# Fitting a minibinder to a charged helical surface

How does a small protein grip a surface where hydrophobic side chains sit among charges of both signs? This site, on a nucleotidyltransferase family protein from Pseudoxanthomonas, offers a leucine and an isoleucine surrounded by arginines and acidic residues. Covering the greasy groups is generally favorable, but taking water away from their charged neighbors carries a cost.

All structures and binding effects described here come from computation, not measurement.

Target sequence: MPTSALHAGLHDALPELARTFRDPWWIIGSAAMALAGIPDIVPQDIDVLCSRRDALRLREAWIDHVDAAYQPADDARFRSTFARFTHLPMPLEVMGGLEVMTAIGWQELDVRDDVRIDVGGHAVRIPTREDQRRILLAFGREKDLAKAARIPAASEHPHVA

Starting 63-residue minibinder: VSERDFLADDRFLSPDERRERRADYARRRARRRPLRPEFRRLLAAGDLDAAERVFDEYLASAL

Structure prediction before any mutation:
């Protein structure tokens, strides 16, 4: 029995993602925070980082479910091969070849370190907690910084002499 | 009655007008039919910019 909208959304999405994607891909954002066990996270959507080619494959596979009216936020800061789908219990957004604007120009966002989690028999990659924090800081919006602050830095473990 | 309700309601169309609307819809579908195979060919060839443009054209024309 699904106990959350996130798990219901993943249960319905993962078979098609696994069938469609051929390159490495990850769940990122608040969904990844929740899957990593960060407490009190209530994801509002499922953010998927993938290759441009896989984003285009998924757009075709789910062409009847594309939210054509949706405009992705802040295209001066982010760009990707993007789609949003709303046929699932939770909205899903795919970001193919995601780039972030930095002081030295557009830089492709990568996942530097990840873990695998089993969800409904599917192996799902998320960035490690440390890499999730790095990604959120790189996104740099107020809401991303607030999320990053909820992920403990590796050196913040309690230590009593 | 709102403009939206009137324009969306096929009950206000004559049989000839409904037939014409269906014919127009079929012509639009026929015009976009080659775009999806072309998208797949471009994607397989690795021409992602062209593949994305063709797909966007298909999506826009599906209205």
């Amino acid at each position: 029995m699904p106990t959350s909208a996130l798990h219901a959304g993943l249960h319905d999405a993962l078979p098609e993602l696994a069938r469609t994607f051929r390159d490495p891909w990850w769940i990122i954002g608040s969904a990844a925070m929740a899957l990593a066990g960060i407490p009190d996270i209530v994801p509002q959507d499922i953010d998927v980082l993938c290759s441009r080619r896989d984003a285009l494959r998924l757009r075709e596979a789910w062409i009847d479910h594309v939210d054509a009216a949706y405009q992705p936020a802040d295209d001066a800061r982010f760009r990707s091969t993007f789609a949003r789908f709303t046929h699932l219990p939770m909205p899903l957004e795919v970001m193919g070849g995601l780039e972030v604007m930095t002081a030295i120009g557009w830089q492709e966002l990568d996942v530097r370190d990840d873990v695998r989690i089993d969800v409904g028999g599917h192996a799902v990659r998320i960035p490690t907690r440390e890499d999730q924090r790095r990604i959120l800081l790189a996104f740099g919006r107020e809401k991303d910084l607030a999320k990053a602050a909820r992920i403990p830095a590796a050196s913040e473990h309690p230590h009593v002499a | 009655v709102s403009e939206r309700d009137f324009l969306a309601d096929d009950r206000f169309l004559s049989p000839d007008e409904r037939r014409e609307r269906r014919a127009d819809y079929a012509r639009r579908r026929a015009r976009r039919r080659p775009l999806r195979p072309e998208f797949r060919r471009l994607l397989a060839a690795g021409d992602l910019d062209a593949a994305e443009r063709v797909f966007d054209e298909y999506l826009a024309s599906a209205l």

In the starting model, the binder's first helix sets F39 and L43 against target L56, while R36 and R40 form salt bridges with target E60. From the second helix, L48 rests on target R52, R53 and L56, and F55 and Y58 cover target I63. Binder D49, E52 and D56 pair with target arginines.

Each variant is made from the baseline, the best design so far, and compared with it. Substitutions always refer to the binder.

## E52Q

Predicted affinity is about unchanged with E52Q. Glutamine trades the salt bridges to target R52 and R59 for a hydrogen bond to target R52, and still lies against target L56. The charge appears dispensable, and the baseline stays.

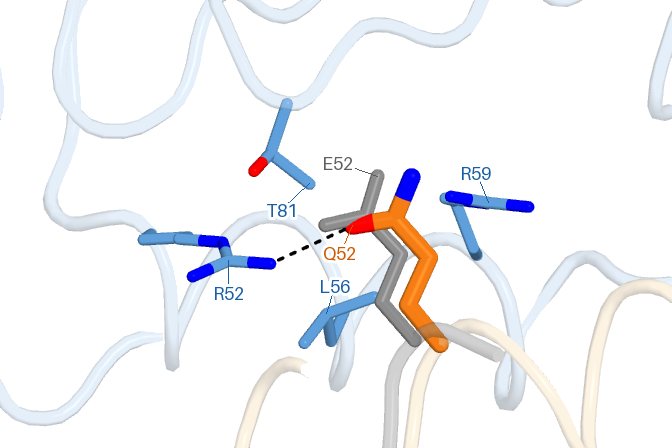
E52Q, with the old side chain in gray, the new one in orange, and target R52, L56, R59 and T81 in blue. Dashes in these pictures mark polar contacts in a single prediction; some don't hold up in repeat predictions, and the text doesn't count them.

## L59K

L59K is a better predicted binder and becomes the baseline. This second-helix leucine only grazes target I63 and V66, and lysine just brushes the latter. Lysine may suit a mostly exposed position, but the contacts do not explain the gain.

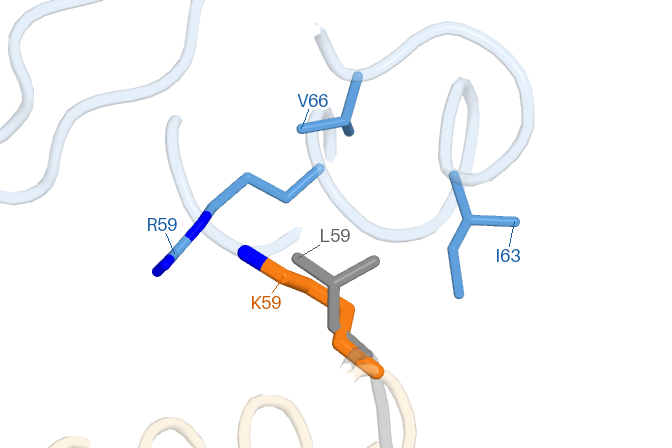
L59K beside target R59, I63 and V66.

## L48E/D56E

L48E/D56E brings a large predicted loss. The variant cannot be placed reliably on the target, so its contacts are unknown. Charging the leucine that covers target L56 is a plausible cause, though lengthening the acid paired with target R59 could also contribute.

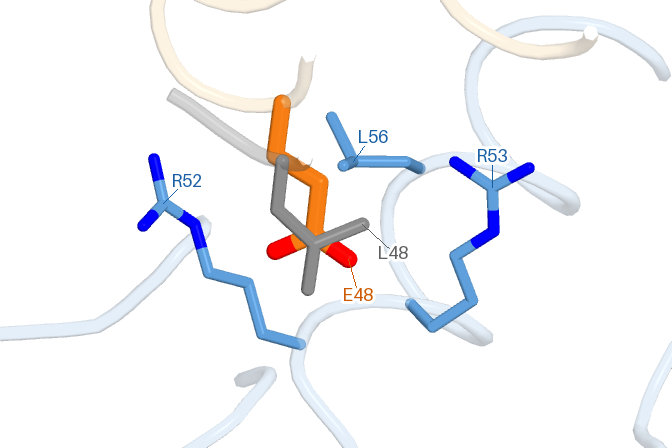
L48E with target R52, R53 and L56.

## Y58F

Y58F leaves predicted affinity about level and is not kept. Without its hydroxyl, the ring only skims target I63. Binder R28 and R32 gain salt bridges to target D64 while R40 and F55 lose some packing, changes that may cancel.

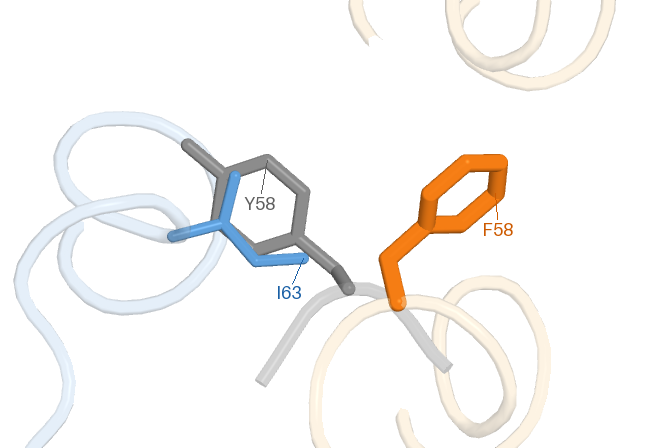
Y58F near target I63, with the old binder laid onto the new pose.

## A26L/E52D

A26L/E52D is expected to be a weaker binder. Position 26, in the first helix, makes no lasting target contact either way. The shorter D52 keeps its salt bridges but leaves target L56, and binder R36 switches from target E60 to D64. Those lost contacts may matter, but neither substitution is tested alone.

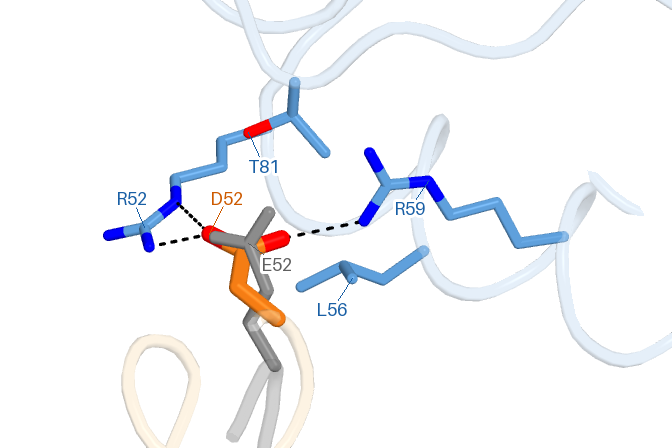
E52D among target R52, L56, R59 and T81.

## R32W/E52D

Predicted affinity is much higher with R32W/E52D, and both substitutions join L59K in the baseline. Where R32 has no steady partner, tryptophan reaches from the first helix to cover target E60 and I63 and hydrogen-bond to that glutamate. D52 retains contact with target L56 and R59 but loses the bridge to target R52.

The binder also shifts, bringing its Y25 onto target D64 and H65 and its R28 into a hydrogen bond with the target's D64 backbone. Since E52D also appears in the preceding predicted loss, tryptophan is the likelier driver, although this pair does not isolate it.

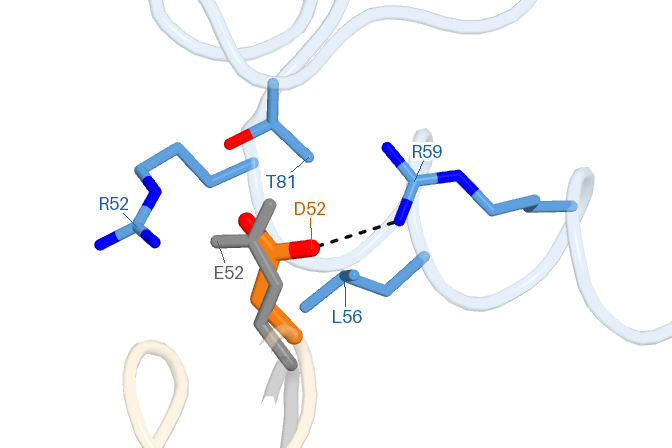
E52D shown with target R52, L56, R59 and T81.

## Y25L/Y58M

Y25L/Y58M is a poorer predicted binder. Methionine still meets target I63, but leucine gives up the tyrosine's contact with target D64 and H65. The pose moves, and binder R28 and W32 lose hydrogen bonds. The contacts point toward position 25 without clearing Y58M.

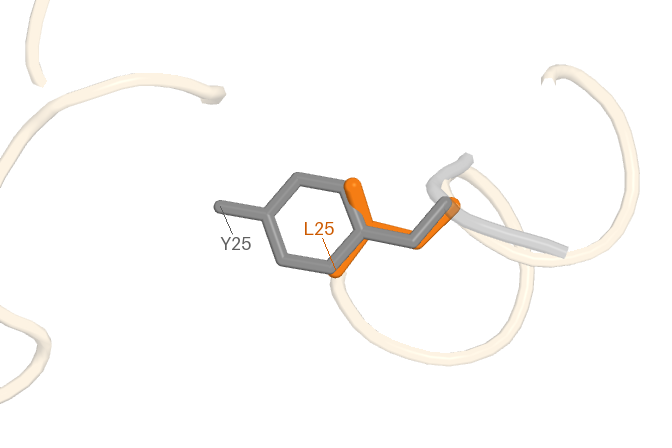
Y25L, with the old binder laid onto the new pose and no target residue close enough to draw.

## Y25D

On its own, Y25D gives a predicted loss. Aspartate hardly reaches target D64 and leaves target H65, while binder R28 and R40 lose packing. A broad ring seems useful here, and an acid may also be repelled by target D64.

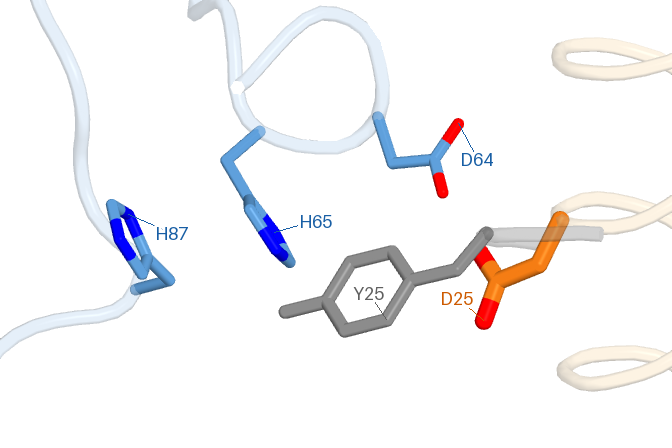
Y25D beside target D64, H65 and H87.

## R28N/L48E

With R28N/L48E, predicted affinity is much lower. Asparagine loses the arginine's hydrogen bonds to the backbone of target D64 and V66. E48 stays against target R52 and R53 but forms no salt bridge with them and no longer covers target L56. Both variants containing L48E fare badly, suggesting a need for a hydrophobic side chain, though each carries another substitution.

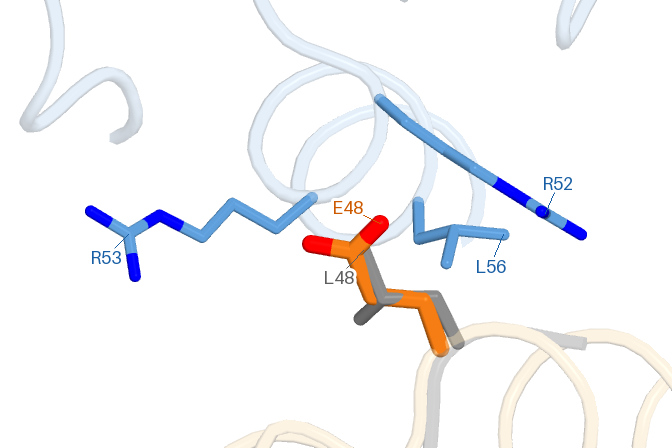
L48E alongside target R52, R53 and L56.

## D52Q

D52Q produces no clear predicted gain or loss, so aspartate stays. A hydrogen bond to target R52 replaces the salt bridge to target R59, and contact with target L56 persists. As with E52Q, a neutral side chain seems sufficient.

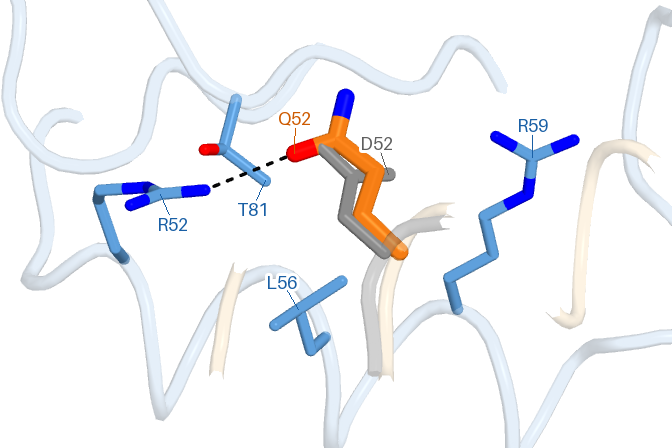
D52Q with target R52, L56, R59 and T81.

## L43F/D52L

L43F/D52L is expected to bind about as well as the baseline and is not adopted. Phenylalanine keeps the packing on target R53 and L56 and adds target R57, but a backbone hydrogen bond to target R53 disappears. L52 still meets target L56, without a salt bridge. Extra nonpolar contact may offset the missing polar bonds.

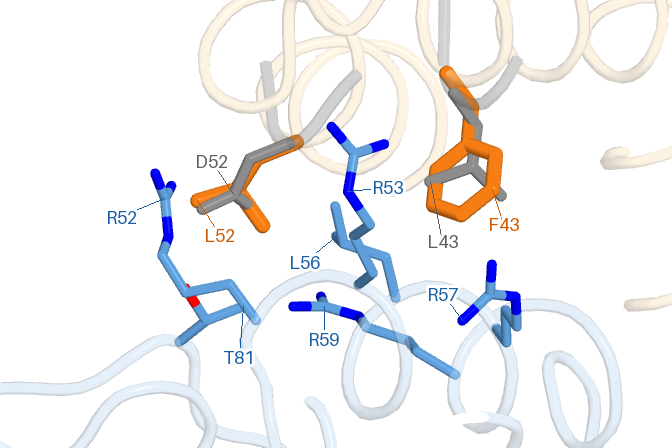
L43F and D52L among target R52, R53, L56, R57, R59 and T81.

## F6M

Predicted affinity holds roughly steady with F6M, and the baseline stands. Neither side chain at this loop position touches the target consistently, so there is probably little to gain or lose.

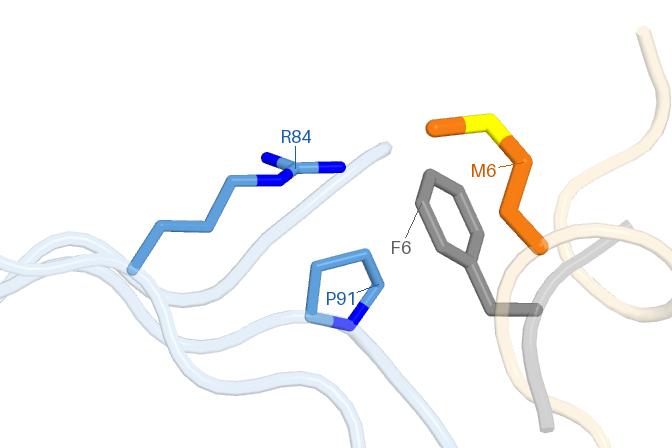
F6M with target R84 and P91.

## L7R/Y25W

L7R/Y25W is a comparable predicted binder and is not carried forward. Tryptophan rests on target D64 and H65 just as tyrosine does, consistent with either ring serving. Loop position 7 makes only glancing contact around target L88, before and after.

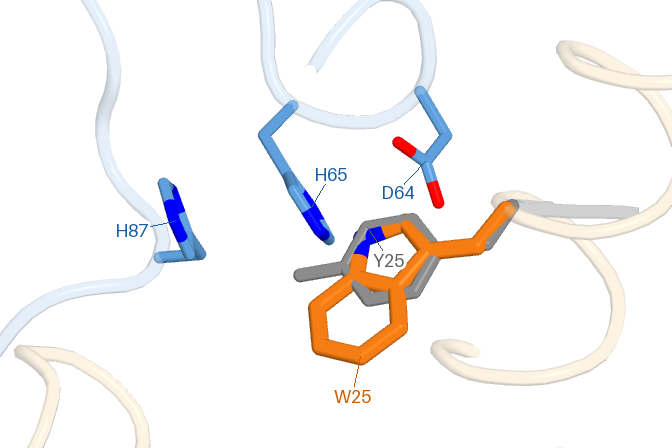
Y25W beside target D64, H65 and H87.

## A51R/F55Y

A51R/F55Y is expected to be a far weaker binder, and no dependable bound arrangement emerges. In the baseline, A51 lightly touches target L56, while F55 nestles among target L56, R59, E60 and I63. A bulky arginine could crowd this face of the second helix, or the new hydroxyl could be buried without a partner. The pair cannot distinguish these explanations.

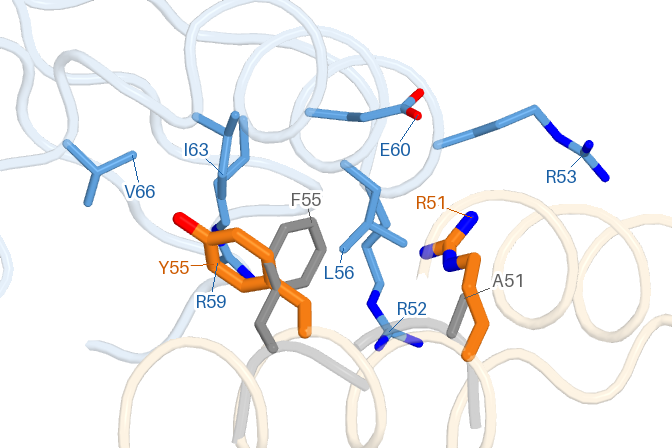
A51R and F55Y laid onto the earlier design's pose, near target residues including L56, R59, E60 and I63.

## W32F

W32F makes little difference to predicted affinity, and tryptophan remains. Phenylalanine keeps contact with target I63 but loses the hydrogen bond and packing with target E60, against which binder R36 now settles. The indole's hydrogen bond therefore looks optional.

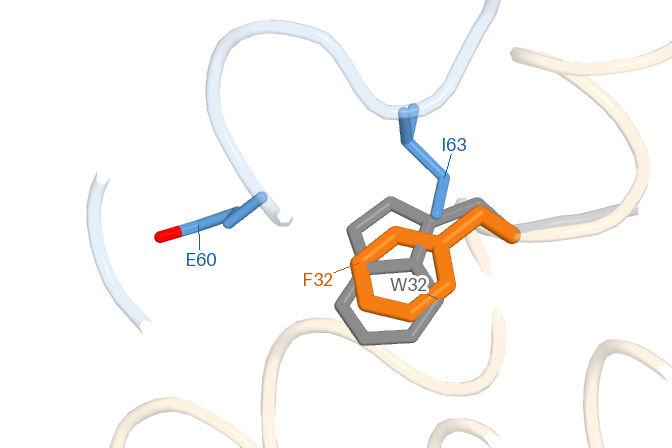
W32F with target E60 and I63.

## A8R/Y25W

For A8R/Y25W, predicted affinity is similar to the baseline's, and neither substitution is kept. In the loop, alanine has no regular target contact and arginine merely brushes target T86. W25 again preserves the packing against target D64 and H65.

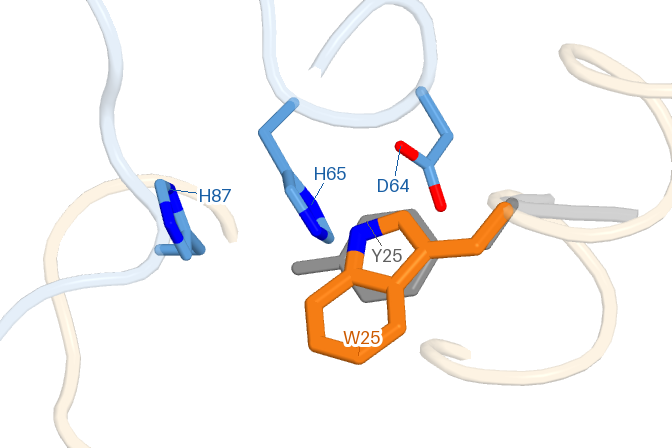
Y25W shown with target D64, H65 and H87.

## W32K

W32K causes a large predicted loss. Lysine still meets target I63 and even forms a salt bridge with target D64, but it leaves target E60. As the pose shifts, binder Y25 slips off target H65 and binder R28 loses its hold on target D64. Read alongside W32F, this suggests that an aromatic ring seats this stretch of helix in a way a flexible, charged chain does not.

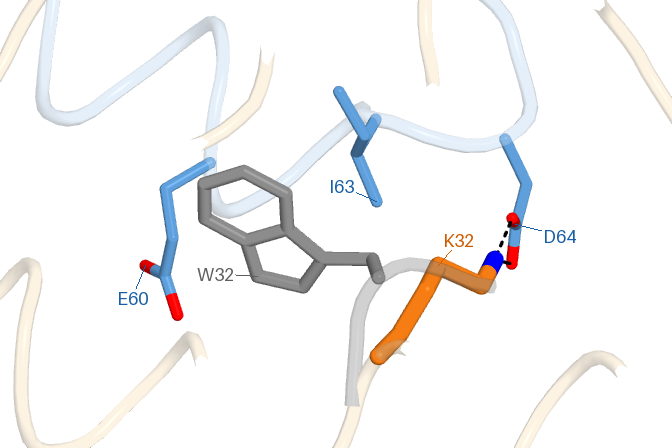
W32K among target E60, I63 and D64.

## The resulting design: R32W/E52D/L59K

The best design overall carries R32W/E52D/L59K. It is a far better predicted binder than the start, and its interface is modelled with confidence.

Final sequence: VSERDFLADDRFLSPDERRERRADYARRRARWRPLRPEFRRLLAAGDLDAADRVFDEYKASAL

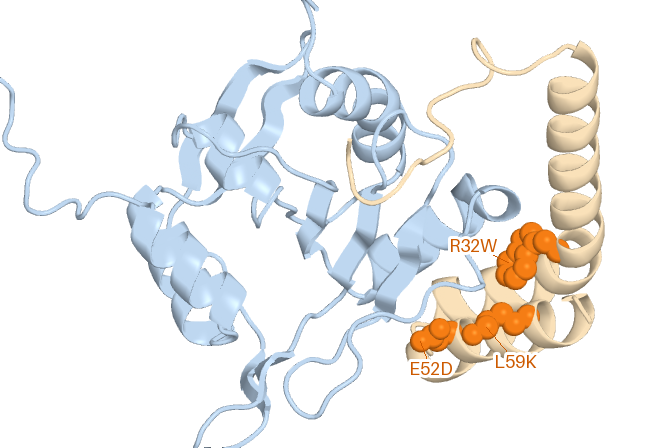
The whole final complex, with the target in pale blue, the binder in pale orange and the side chains that differ from the start as orange spheres.

## What this target wants from a binder

The predictions favor hydrophobic cover over target L56 and I63, supplied by binder W32, F39, L43, L48, F55 and Y58. The clearest preference is for an aromatic ring at position 32, either tryptophan or phenylalanine. Tyrosine or tryptophan at position 25 extends the interface to target D64 and H65.

Around that core, binder R28, R29, R36 and R40 engage target D64 or E60, while binder D49 and D52 pair with target R52 and R59, respectively. Most of these contacts are not tested individually, and position 52 accepts neutral side chains that still reach target L56. The loop substitutions tried offer no predicted benefit.

The predictions argue against lysine at binder position 32 and aspartate at 25. With less certainty, because they come only in pairs, they also discourage L48E, Y25L, R28N and the combination A51R/F55Y. Even on this highly charged surface, they favor keeping well-placed hydrophobic packing over trading it for another charge.